The target is a FAS1-like dehydratase domain-containing protein from Pseudomonadota.

Target sequence: MIDKKFIGYEVPPTLWDVEKGRIRFFAEVIGSADPIYLDEASAKAAGYRNVVAPPTFIFGAESDSGVLMKLLDTLRIDLREVLHGEQRFDYHAPVCAGDTLRFQTRVADIYDKKDGALEFVVNDTKVTNQLGEHVADLHSVIVVRHA

Starting antibody Fv, with each chain numbered sequentially: VH: EVQLVESGGGLVQPGGSLRLSCAASGFTSNFGVMNWVRQAPGKGLEWVGEIELLFMDSTTHYAESVKGRFTISRDDSKNSLYLQMNSLKTEDTAVYYCARQSLLSPKHFGPESYAMPWGQGTTVTVSS VL: DIVMTQTPLSLSVTPGQPASISCKSSQSLVTKSGVNGLNWVLQKPGQSPQRLIYEASNRDSGVPDRFSGSGSGTDFTLKISRVEAEDVGVYYCMQTSTPLTFGQGTKLEIK

Modelled complex:
Amino acid sequence: MIDKKFIGYEVPPTLWDVEKGRIRFFAEVIGSADPIYLDEASAKAAGYRNVVAPPTFIFGAESDSGVLMKLLDTLRIDLREVLHGEQRFDYHAPVCAGDTLRFQTRVADIYDKKDGALEFVVNDTKVTNQLGEHVADLHSVIVVRHA
Amino acid sequence: EVQLVESGGGLVQPGGSLRLSCAASGFTSNFGVMNWVRQAPGKGLEWVGEIELLFMDSTTHYAESVKGRFTISRDDSKNSLYLQMNSLKTEDTAVYYCARQSLLSPKHFGPESYAMPWGQGTTVTVSS
Amino acid sequence: DIVMTQTPLSLSVTPGQPASISCKSSQSLVTKSGVNGLNWVLQKPGQSPQRLIYEASNRDSGVPDRFSGSGSGTDFTLKISRVEAEDVGVYYCMQTSTPLTFGQGTKLEIK
């Protein structure tokens, strides 16, 4: 069973650079032609710092940030026992090309279901940018299934 | 809004078969526990079985009174669950409900993610 | 198998008076996380069941504050501080620590 002393544990912050090419690729995958996702001049005319990431982009950025692997290592969780869980996010400010995002994750809770056969690690992630702006809150669960 | 709707009830003779459906709307979770619960006329609630949905994996459990005769399955394309009832007996006569049980903590998720919706029920009558 | 025993099985209450229902389980309902997997469910006449209380003492959304749950381990109580006509129906305790199990039900009627 995962040690409950890790409730309140803060994962060392992770920095992640927002690249224009990744935004363009993401916009193409979701089929969006909105110029603010593709063209810097159009984005700046709309009042943004640079090409804007579509709202769901940050899900992919959080996945690539390495926070999950850091957390699994700290909690001594076998990756082979891990399933995906629920994920929710709230946006507060835009994500633009050239931004550096800072992911700050805290273990909010550890609980079980099915008499310990399933364990859950609840995580809160605060995302800020290089300007100190609060960009998003991510709320997620890692599910661990014990054989 | 999260809703569950049962269907497929009816009159059937002893030894017969019937398939009940539970259609979910307002959520598409492949993560949770779906229960079948029945109520015989004038009686209390009796758990029949469950399907535990863990994304691609599922595990079923059944009450002893129905084990070997009833089977729970899912159809993700229709966001639906089924209760296949075989070798029906008169004591299987009941209103059958489906109910969702969340695997999330109410402490950290909104009230809808922890809600326990029940369907309106579908009536099965097993009689000669 | 967990056996859930409710008392009383029937109550007849004058409007405005309190009511109390006991539920005892054959095993502790405390999960490994320290949560009591005990719920209270109401089935009003002609309606589907609806959950009132989860984790022994927390009211579901929209449940009036005259309903309160208490207890832990194997002994649990549902209280209605002042019974109203709309409270009639059958009350079940339901455990969720393992596959669902229900008490026998307590029928609440108005005198």

All structures and changes in binding described here are computed predictions, and none has been checked by experiment.

In the starting design, heavy-chain Phe31 in CDR-H1 rests against the target's Glu86, Phe120 and Val143, and heavy-chain Asp57 in CDR-H2 forms a salt bridge with its Arg145. Is it true that heavy-chain F31T/D57Q would impair recognition?

Prediction: Not true; recognition is expected to stay steady, and the start remains the incumbent. The threonine hydrogen-bonds to target Glu86, while the glutamine only grazes target Leu83 and Arg145. Heavy-chain Glu52 picks up a salt bridge to that arginine, which may offset the losses.

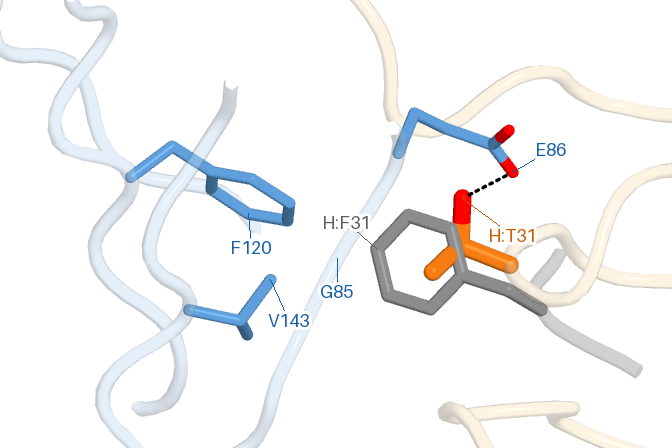
Heavy-chain F31T, with the old side chain gray, the new one orange, and target Gly85, Glu86, Phe120 and Val143 blue. These views use one predicted model apiece and draw its polar contacts as dashes; the text follows the consensus of the predictions, so the two can differ.

Light-chain Ser97 in CDR-L3 scarcely reaches target Asp115. What does light-chain S97L do to complex formation?

Prediction: Complex formation is predicted to be favoured, and this variant becomes the incumbent. The leucine lies against target Asp115, and their backbones share a hydrogen bond. Heavy-chain Lys107 also gains a salt bridge to target Asp109. The larger side chain probably helps seat the target loop against the antibody.

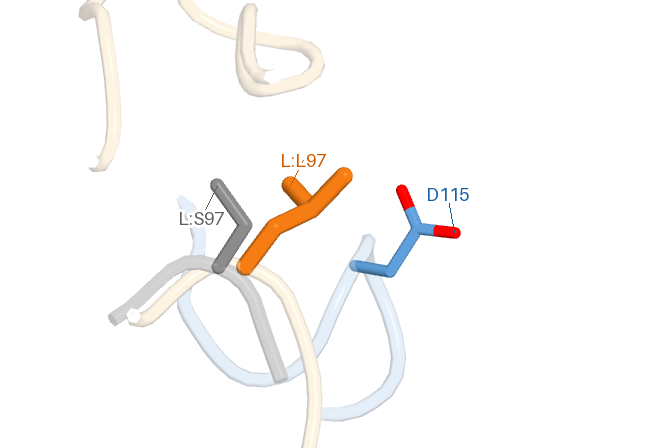
Light-chain S97L beside target Asp115.

In CDR-H3, heavy-chain His108 contacts target Ala108, Asp109 and Val122, hydrogen-bonding to the aspartate, while heavy-chain Phe109 leans on target Val141. After heavy-chain H108K/F109Y, how well does the antibody bind?

Prediction: Probably less well than before. The lysine pairs with target Asp124, but target Asp109 loses both the hydrogen bond and its bridge to heavy-chain Lys107. The tyrosine only skims target Val122 and Val141. Leaving Asp109 may be costly, though the two mutations are not separated here.

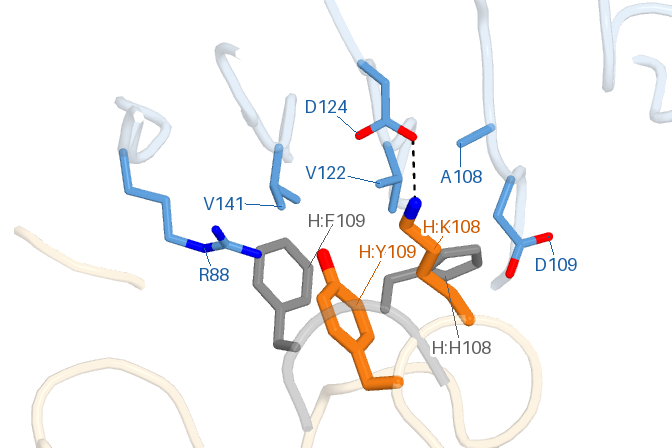
Heavy-chain H108K/F109Y among target Arg88, Ala108, Asp109, Val122, Asp124 and Val141.

Heavy-chain Phe109 sits on target Val141, and light-chain Thr31 in CDR-L1 brushes target Asp112. Does heavy-chain F109M with light-chain T31K leave affinity intact?

Prediction: No, predicted affinity drops sharply. The complex cannot be modelled reliably, so there are no contacts to explain the loss or assign it to either mutation.

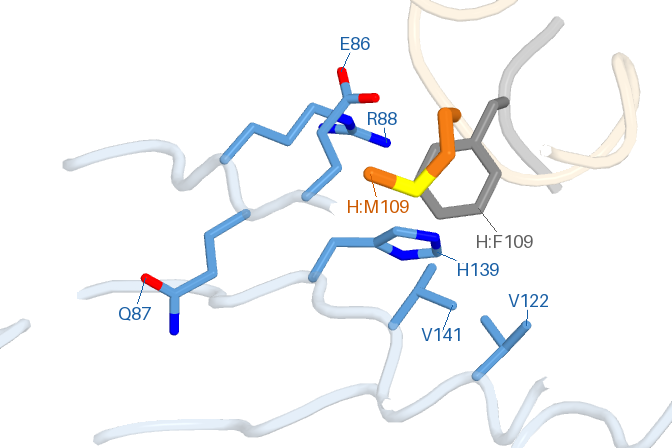
Heavy-chain F109M with target Glu86, Gln87, Arg88, Val122, His139 and Val141.

Heavy-chain Phe31 now contacts target Glu86 and Val143, and heavy-chain Phe55 in CDR-H2 covers target His84 and Gly85. Imagine the incumbent altered only by heavy-chain F31I/F55G. How would its affinity compare?

Prediction: Modelled affinity is higher, making this the new incumbent. The isoleucine fits against target His84, Glu86 and Val143, while the glycine hardly meets His84. Heavy-chain Ser29 gains a hydrogen bond to target Glu86, heavy-chain His108 a backbone hydrogen bond to target His139, and heavy-chain Asp57 a contact with target Leu83, although the heavy-chain Lys107 bridge goes. Removing two bulky rings may let the loops settle better on the target's strands.

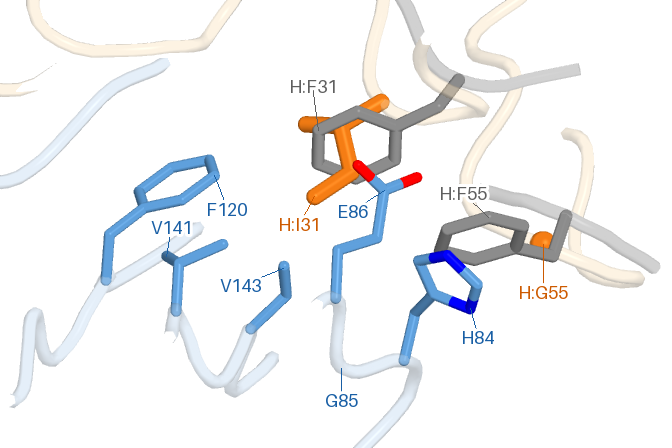
Heavy-chain F31I/F55G near target His84, Gly85, Glu86, Phe120, Val141 and Val143.

Heavy-chain Ser29 in CDR-H1 hydrogen-bonds to target Glu86. Heavy-chain Leu103 in CDR-H3 nestles against target Lys113 and Phe120, its backbone bonded to target Tyr111. Can you tell whether heavy-chain S29L/L103G damages the interface?

Prediction: Yes, binding is expected to suffer badly, and no dependable bound arrangement emerges. A leucine side chain cannot supply serine's hydrogen bond, and glycine gives up hydrophobic contact while loosening the backbone. Either could contribute.

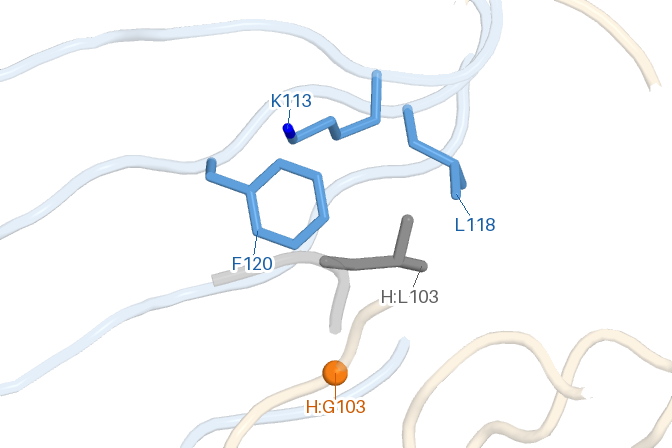
Heavy-chain L103G, overlaid on the earlier design's pose, with target Lys113, Leu118 and Phe120.

In the incumbent, heavy-chain Phe109 lies across target Val122, His139 and Val141. Is it true that heavy-chain F109N would impair recognition?

Prediction: Not true; computed recognition holds steady, and the incumbent stays. The asparagine hydrogen-bonds to target Arg88, and the backbone of heavy-chain His108 switches from target His139 to that arginine. Polar contacts apparently can stand in for the ring.

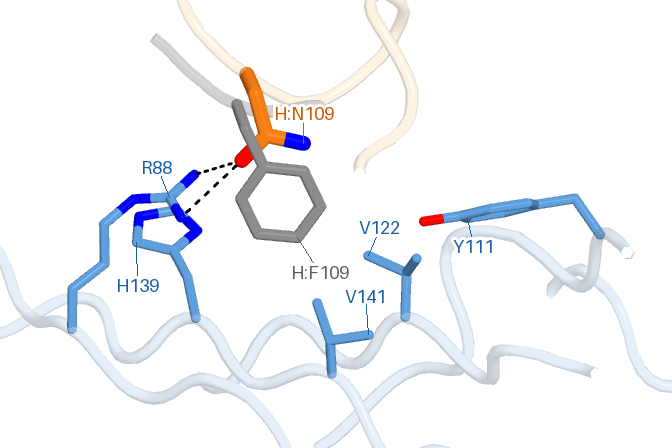
Heavy-chain F109N with target Arg88, Tyr111, Val122, His139 and Val141.

Heavy-chain Leu104 in CDR-H3 makes only glancing contact with target Tyr111 and Val141. How does heavy-chain L104V affect complex formation?

Prediction: Complex formation is predicted to be disfavoured. The valine just reaches target Glu86 and Tyr111. Heavy-chain Phe109 gains contact with that glutamate, but heavy-chain His108 loses its backbone bond to target His139. Valine branches close to the backbone and may reshape the loop, so even a lightly engaged residue can matter.

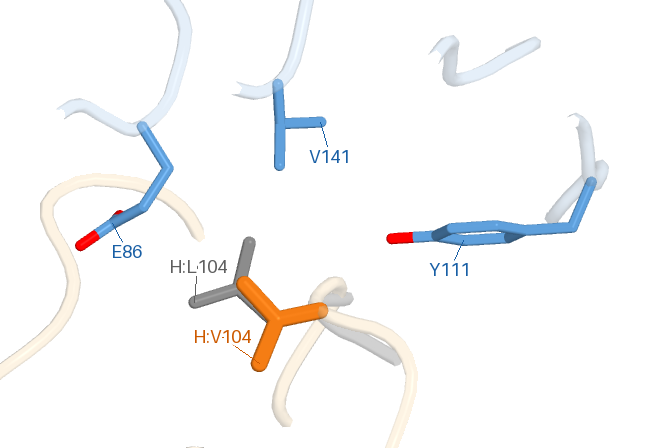
Heavy-chain L104V near target Glu86, Tyr111 and Val141.

Heavy-chain Asn30 in CDR-H1 bonds through its backbone to target Glu86, and heavy-chain Leu104 still skims target Tyr111 and Val141. After heavy-chain N30R/L104V, how well does the antibody bind?

Prediction: Probably far less well than before. The arginine keeps the backbone bond, and the valine makes the same faint contacts as on its own, again with the bond to target His139 lost. The drop exceeds that for L104V alone, which implicates the arginine, but the contacts do not show why.

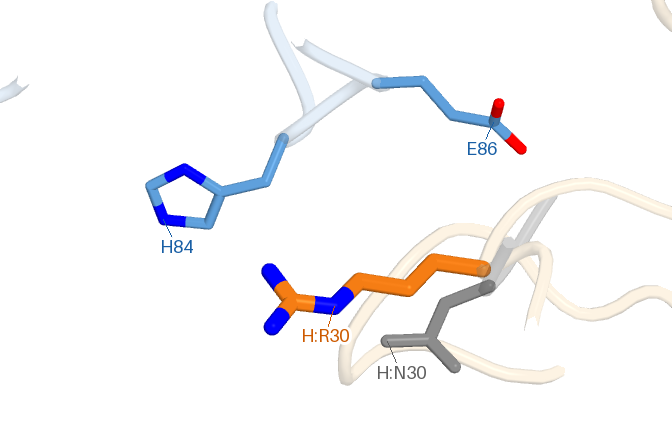
Heavy-chain N30R beside target His84 and Glu86.

Heavy-chain Leu54 in CDR-H2 meets target Leu83 and Leu118, and heavy-chain Phe109 covers target Val122, His139 and Val141. Does heavy-chain L54V/F109Y leave affinity intact?

Prediction: Yes, predicted affinity is intact, though the pair is not carried forward. The valine finds target Leu83, His84 and Val143, plausibly an even trade in packing. The tyrosine only grazes target Arg88 and Val141. Its tolerance here suggests that H108K was the greater problem in the earlier pairing. Heavy-chain His108 also lets go of target His139, so that bond appears dispensable.

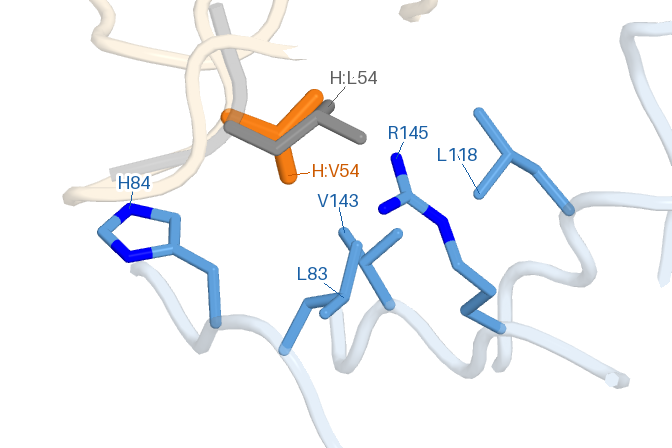
Heavy-chain L54V among target Leu83, His84, Leu118, Val143 and Arg145.

Heavy-chain Ile31 is tucked against target His84, Glu86 and Val143. Picture a variant that differs from the incumbent only by heavy-chain I31Y. How would its affinity compare?

Prediction: Computed affinity is lower. The tyrosine contacts target His84, Gly85 and Val143 and hydrogen-bonds to the histidine's backbone. However, heavy-chain Asp57 leaves target Leu83, and heavy-chain His108 and Phe109 lose their hold on target His139. The large ring seems to gain its bond at the expense of the neighbouring loops' fit.

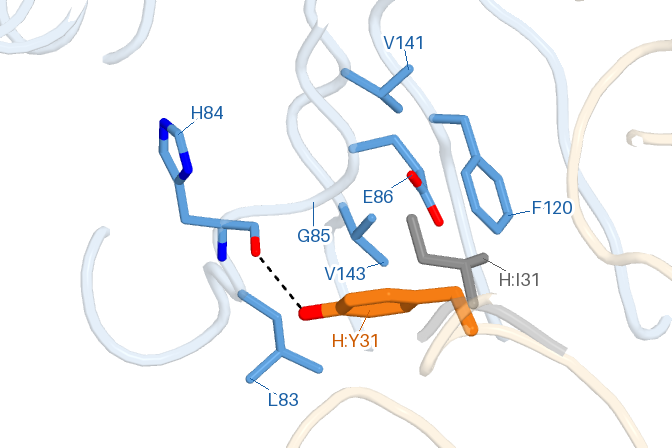
Heavy-chain I31Y with target Leu83, His84, Gly85, Glu86, Phe120, Val141 and Val143.

Heavy-chain Asp57 touches target Leu83 and pairs with target Arg145, while light-chain Thr31 hardly engages target Asp112. Can you say whether heavy-chain D57S with light-chain T31S damages the interface?

Prediction: No, binding likely holds, and the incumbent is unchanged. The heavy-chain serine hydrogen-bonds to target Arg145, and the light-chain serine to target Asp112. Together they may make up for the missing salt bridge.

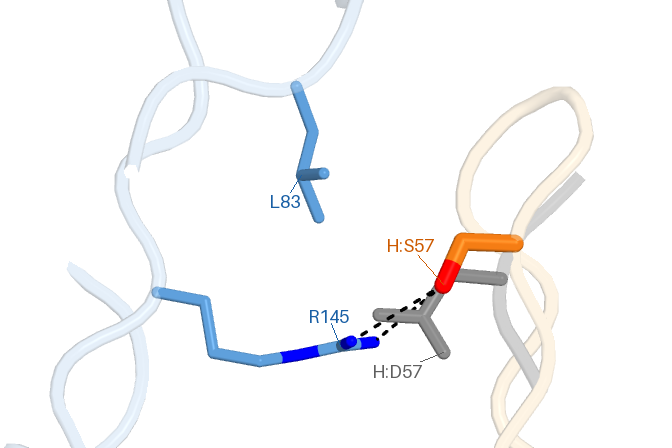
Heavy-chain D57S beside target Leu83 and Arg145.

Heavy-chain Ser113 in CDR-H3 only brushes target Arg88, and light-chain Gly37 in CDR-L1 has no lasting contact with the target. Is it true that heavy-chain S113E with light-chain G37E would impair recognition?

Prediction: Not true; recognition is expected to improve, and the variant takes over as incumbent. Heavy-chain Glu113 lies along target Arg88 and forms a salt bridge with it, while light-chain Glu37 bridges to target Lys113. Giving these basic residues acidic partners probably explains the gain, though each mutation's share is unknown.

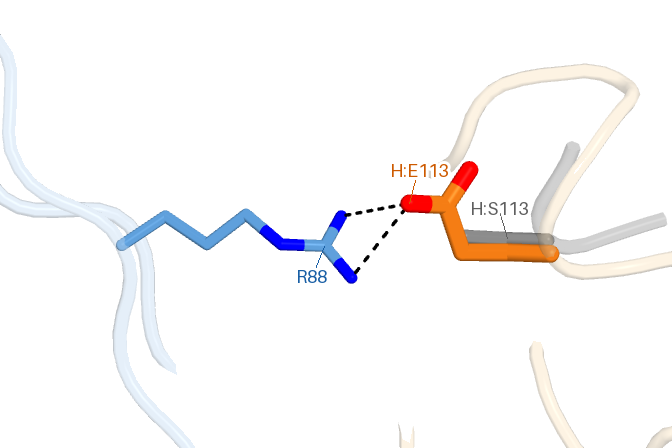
Heavy-chain S113E beside target Arg88.

Heavy-chain Gly55 is just within reach of target His84, as light-chain Thr31 is of target Asp112. What does heavy-chain G55H with light-chain T31K do to complex formation?

Prediction: Complex formation is predicted to be disfavoured. The new histidine rests on target His84, which heavy-chain Ile31 releases along with target Phe120. The new lysine bonds to the backbone of target Asp112 but sits near the positive target Lys113, and light-chain Lys32 loses target Met1. Crowding and repulsion are both plausible causes.

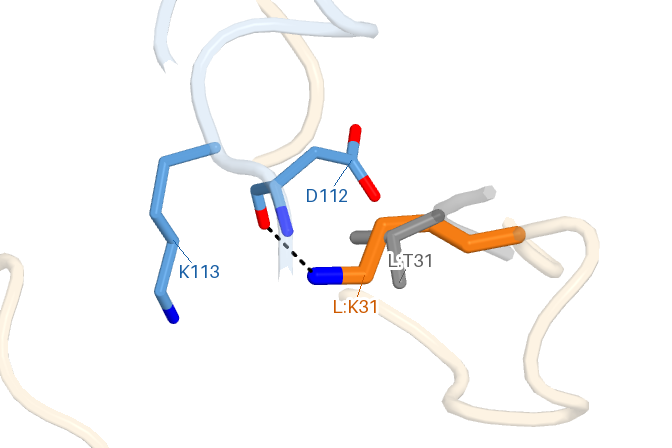
Light-chain T31K near target Asp112 and Lys113.

Light-chain Thr31 grazes target Asp112, whereas light-chain Ser33, also in CDR-L1, grips it through backbone and side-chain hydrogen bonds and lies against target Tyr111. After light-chain T31H/S33K, how well does the antibody bind?

Prediction: Probably about as well as before, so the incumbent stands. The new lysine makes no stable contact, and light-chain Lys32 lets go of target Met1 and Asp112. The histidine appears to compensate, contacting target Met1, Asp112, Asp115 and Gly116 and hydrogen-bonding to Asp112.

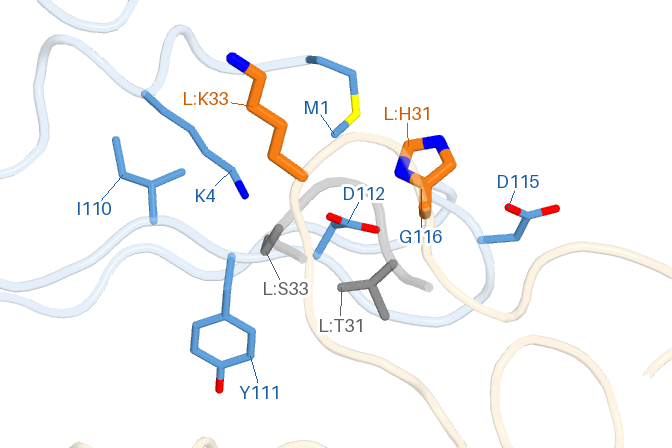
Light-chain T31H/S33K with target Met1, Lys4, Ile110, Tyr111, Asp112, Asp115 and Gly116.

Heavy-chain Ser29 offers a hydrogen bond to target Glu86. Does heavy-chain S29R leave affinity intact?

Prediction: Yes, modelled affinity is about the same, and the serine is kept. The arginine lies against target Glu86 and Arg88 and forms a salt bridge with the glutamate. Repulsion between the two arginines may cancel that benefit, and heavy-chain Ile31 also loses target Phe120.

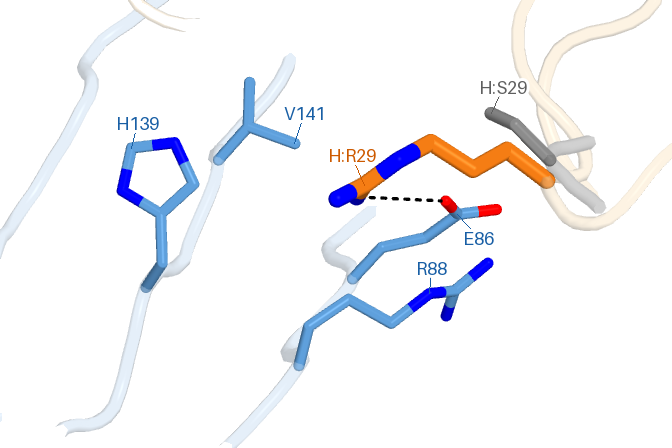
Heavy-chain S29R near target Glu86, Arg88, His139 and Val141.

Heavy-chain Phe109 rests on target His139 and Val141. Light-chain Lys32 in CDR-L1 contacts target Met1 and Asp112, bonds to the latter through its backbone, and pairs with target Asp115. Imagine only heavy-chain F109S and light-chain K32H added to the incumbent. How would affinity compare?

Prediction: Expected affinity is comparable, and neither mutation is retained. The serine makes no persistent contact. The histidine keeps the contacts with target Met1 and Asp112 and trades the salt bridge for a hydrogen bond to the backbone of target Asp115. Neither the phenylalanine ring nor the lysine's charge seems essential.

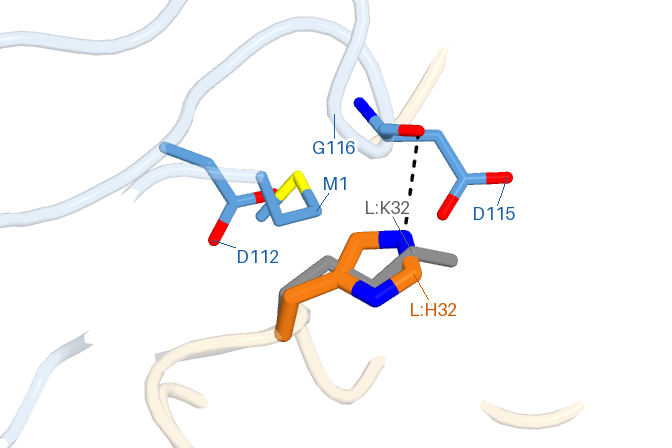
Light-chain K32H with target Met1, Asp112, Asp115 and Gly116.

Which design comes out best overall?

Prediction: The one carrying heavy-chain F31I/F55G/S113E and light-chain G37E/S97L. It is predicted to bind far better than the start, with moderate confidence in the modelled interface.

Its sequence: VH: EVQLVESGGGLVQPGGSLRLSCAASGFTSNIGVMNWVRQAPGKGLEWVGEIELLGMDSTTHYAESVKGRFTISRDDSKNSLYLQMNSLKTEDTAVYYCARQSLLSPKHFGPEEYAMPWGQGTTVTVSS VL: DIVMTQTPLSLSVTPGQPASISCKSSQSLVTKSGVNELNWVLQKPGQSPQRLIYEASNRDSGVPDRFSGSGSGTDFTLKISRVEAEDVGVYYCMQTLTPLTFGQGTKLEIK

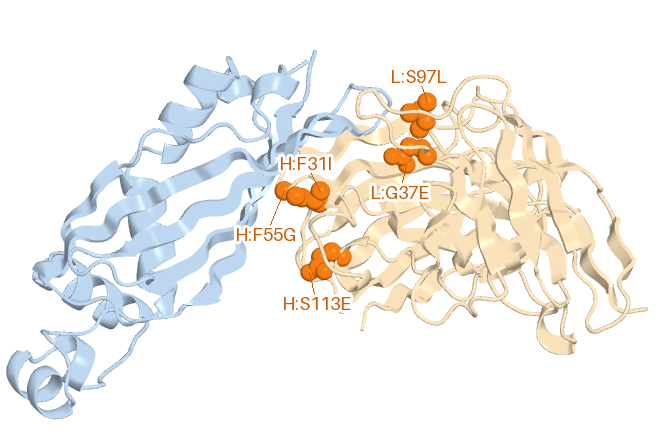
The whole final complex, with the target pale blue, the antibody pale orange, and side chains that differ from the start as orange spheres.

What does this target want from a binder?

The predictions favour acidic side chains facing its basic ones: heavy-chain Glu113 for target Arg88, light-chain Glu37 for target Lys113, heavy-chain Glu50 for target Lys114, and heavy-chain Glu52 and Asp57 for target Arg145. Along the target strand bearing His84 and Glu86, they favour compact heavy-chain residues, namely Ile31 together with Gly55, an aliphatic residue at 54, and hydrogen bonds from Ser29 and Asn30.

In CDR-H3, the preferred set is heavy-chain Leu103 against target Phe120, Leu104 beside it, Ser105 at target Tyr111, and His108 at target Asp109. Heavy-chain position 109 is more permissive. The target stretch from Asp112 to Gly116 is best met by light-chain Leu97 and hydrogen bonds from CDR-L1, through light-chain Ser33 or alternatively His31.

The predictions argue against tyrosine at heavy-chain 31, valine at heavy-chain 104 and, at least alongside that valine, arginine at heavy-chain 30. Light-chain T31K and heavy-chain H108K, G55H and S29L/L103G also merit caution, although the evidence against them comes only from paired mutations.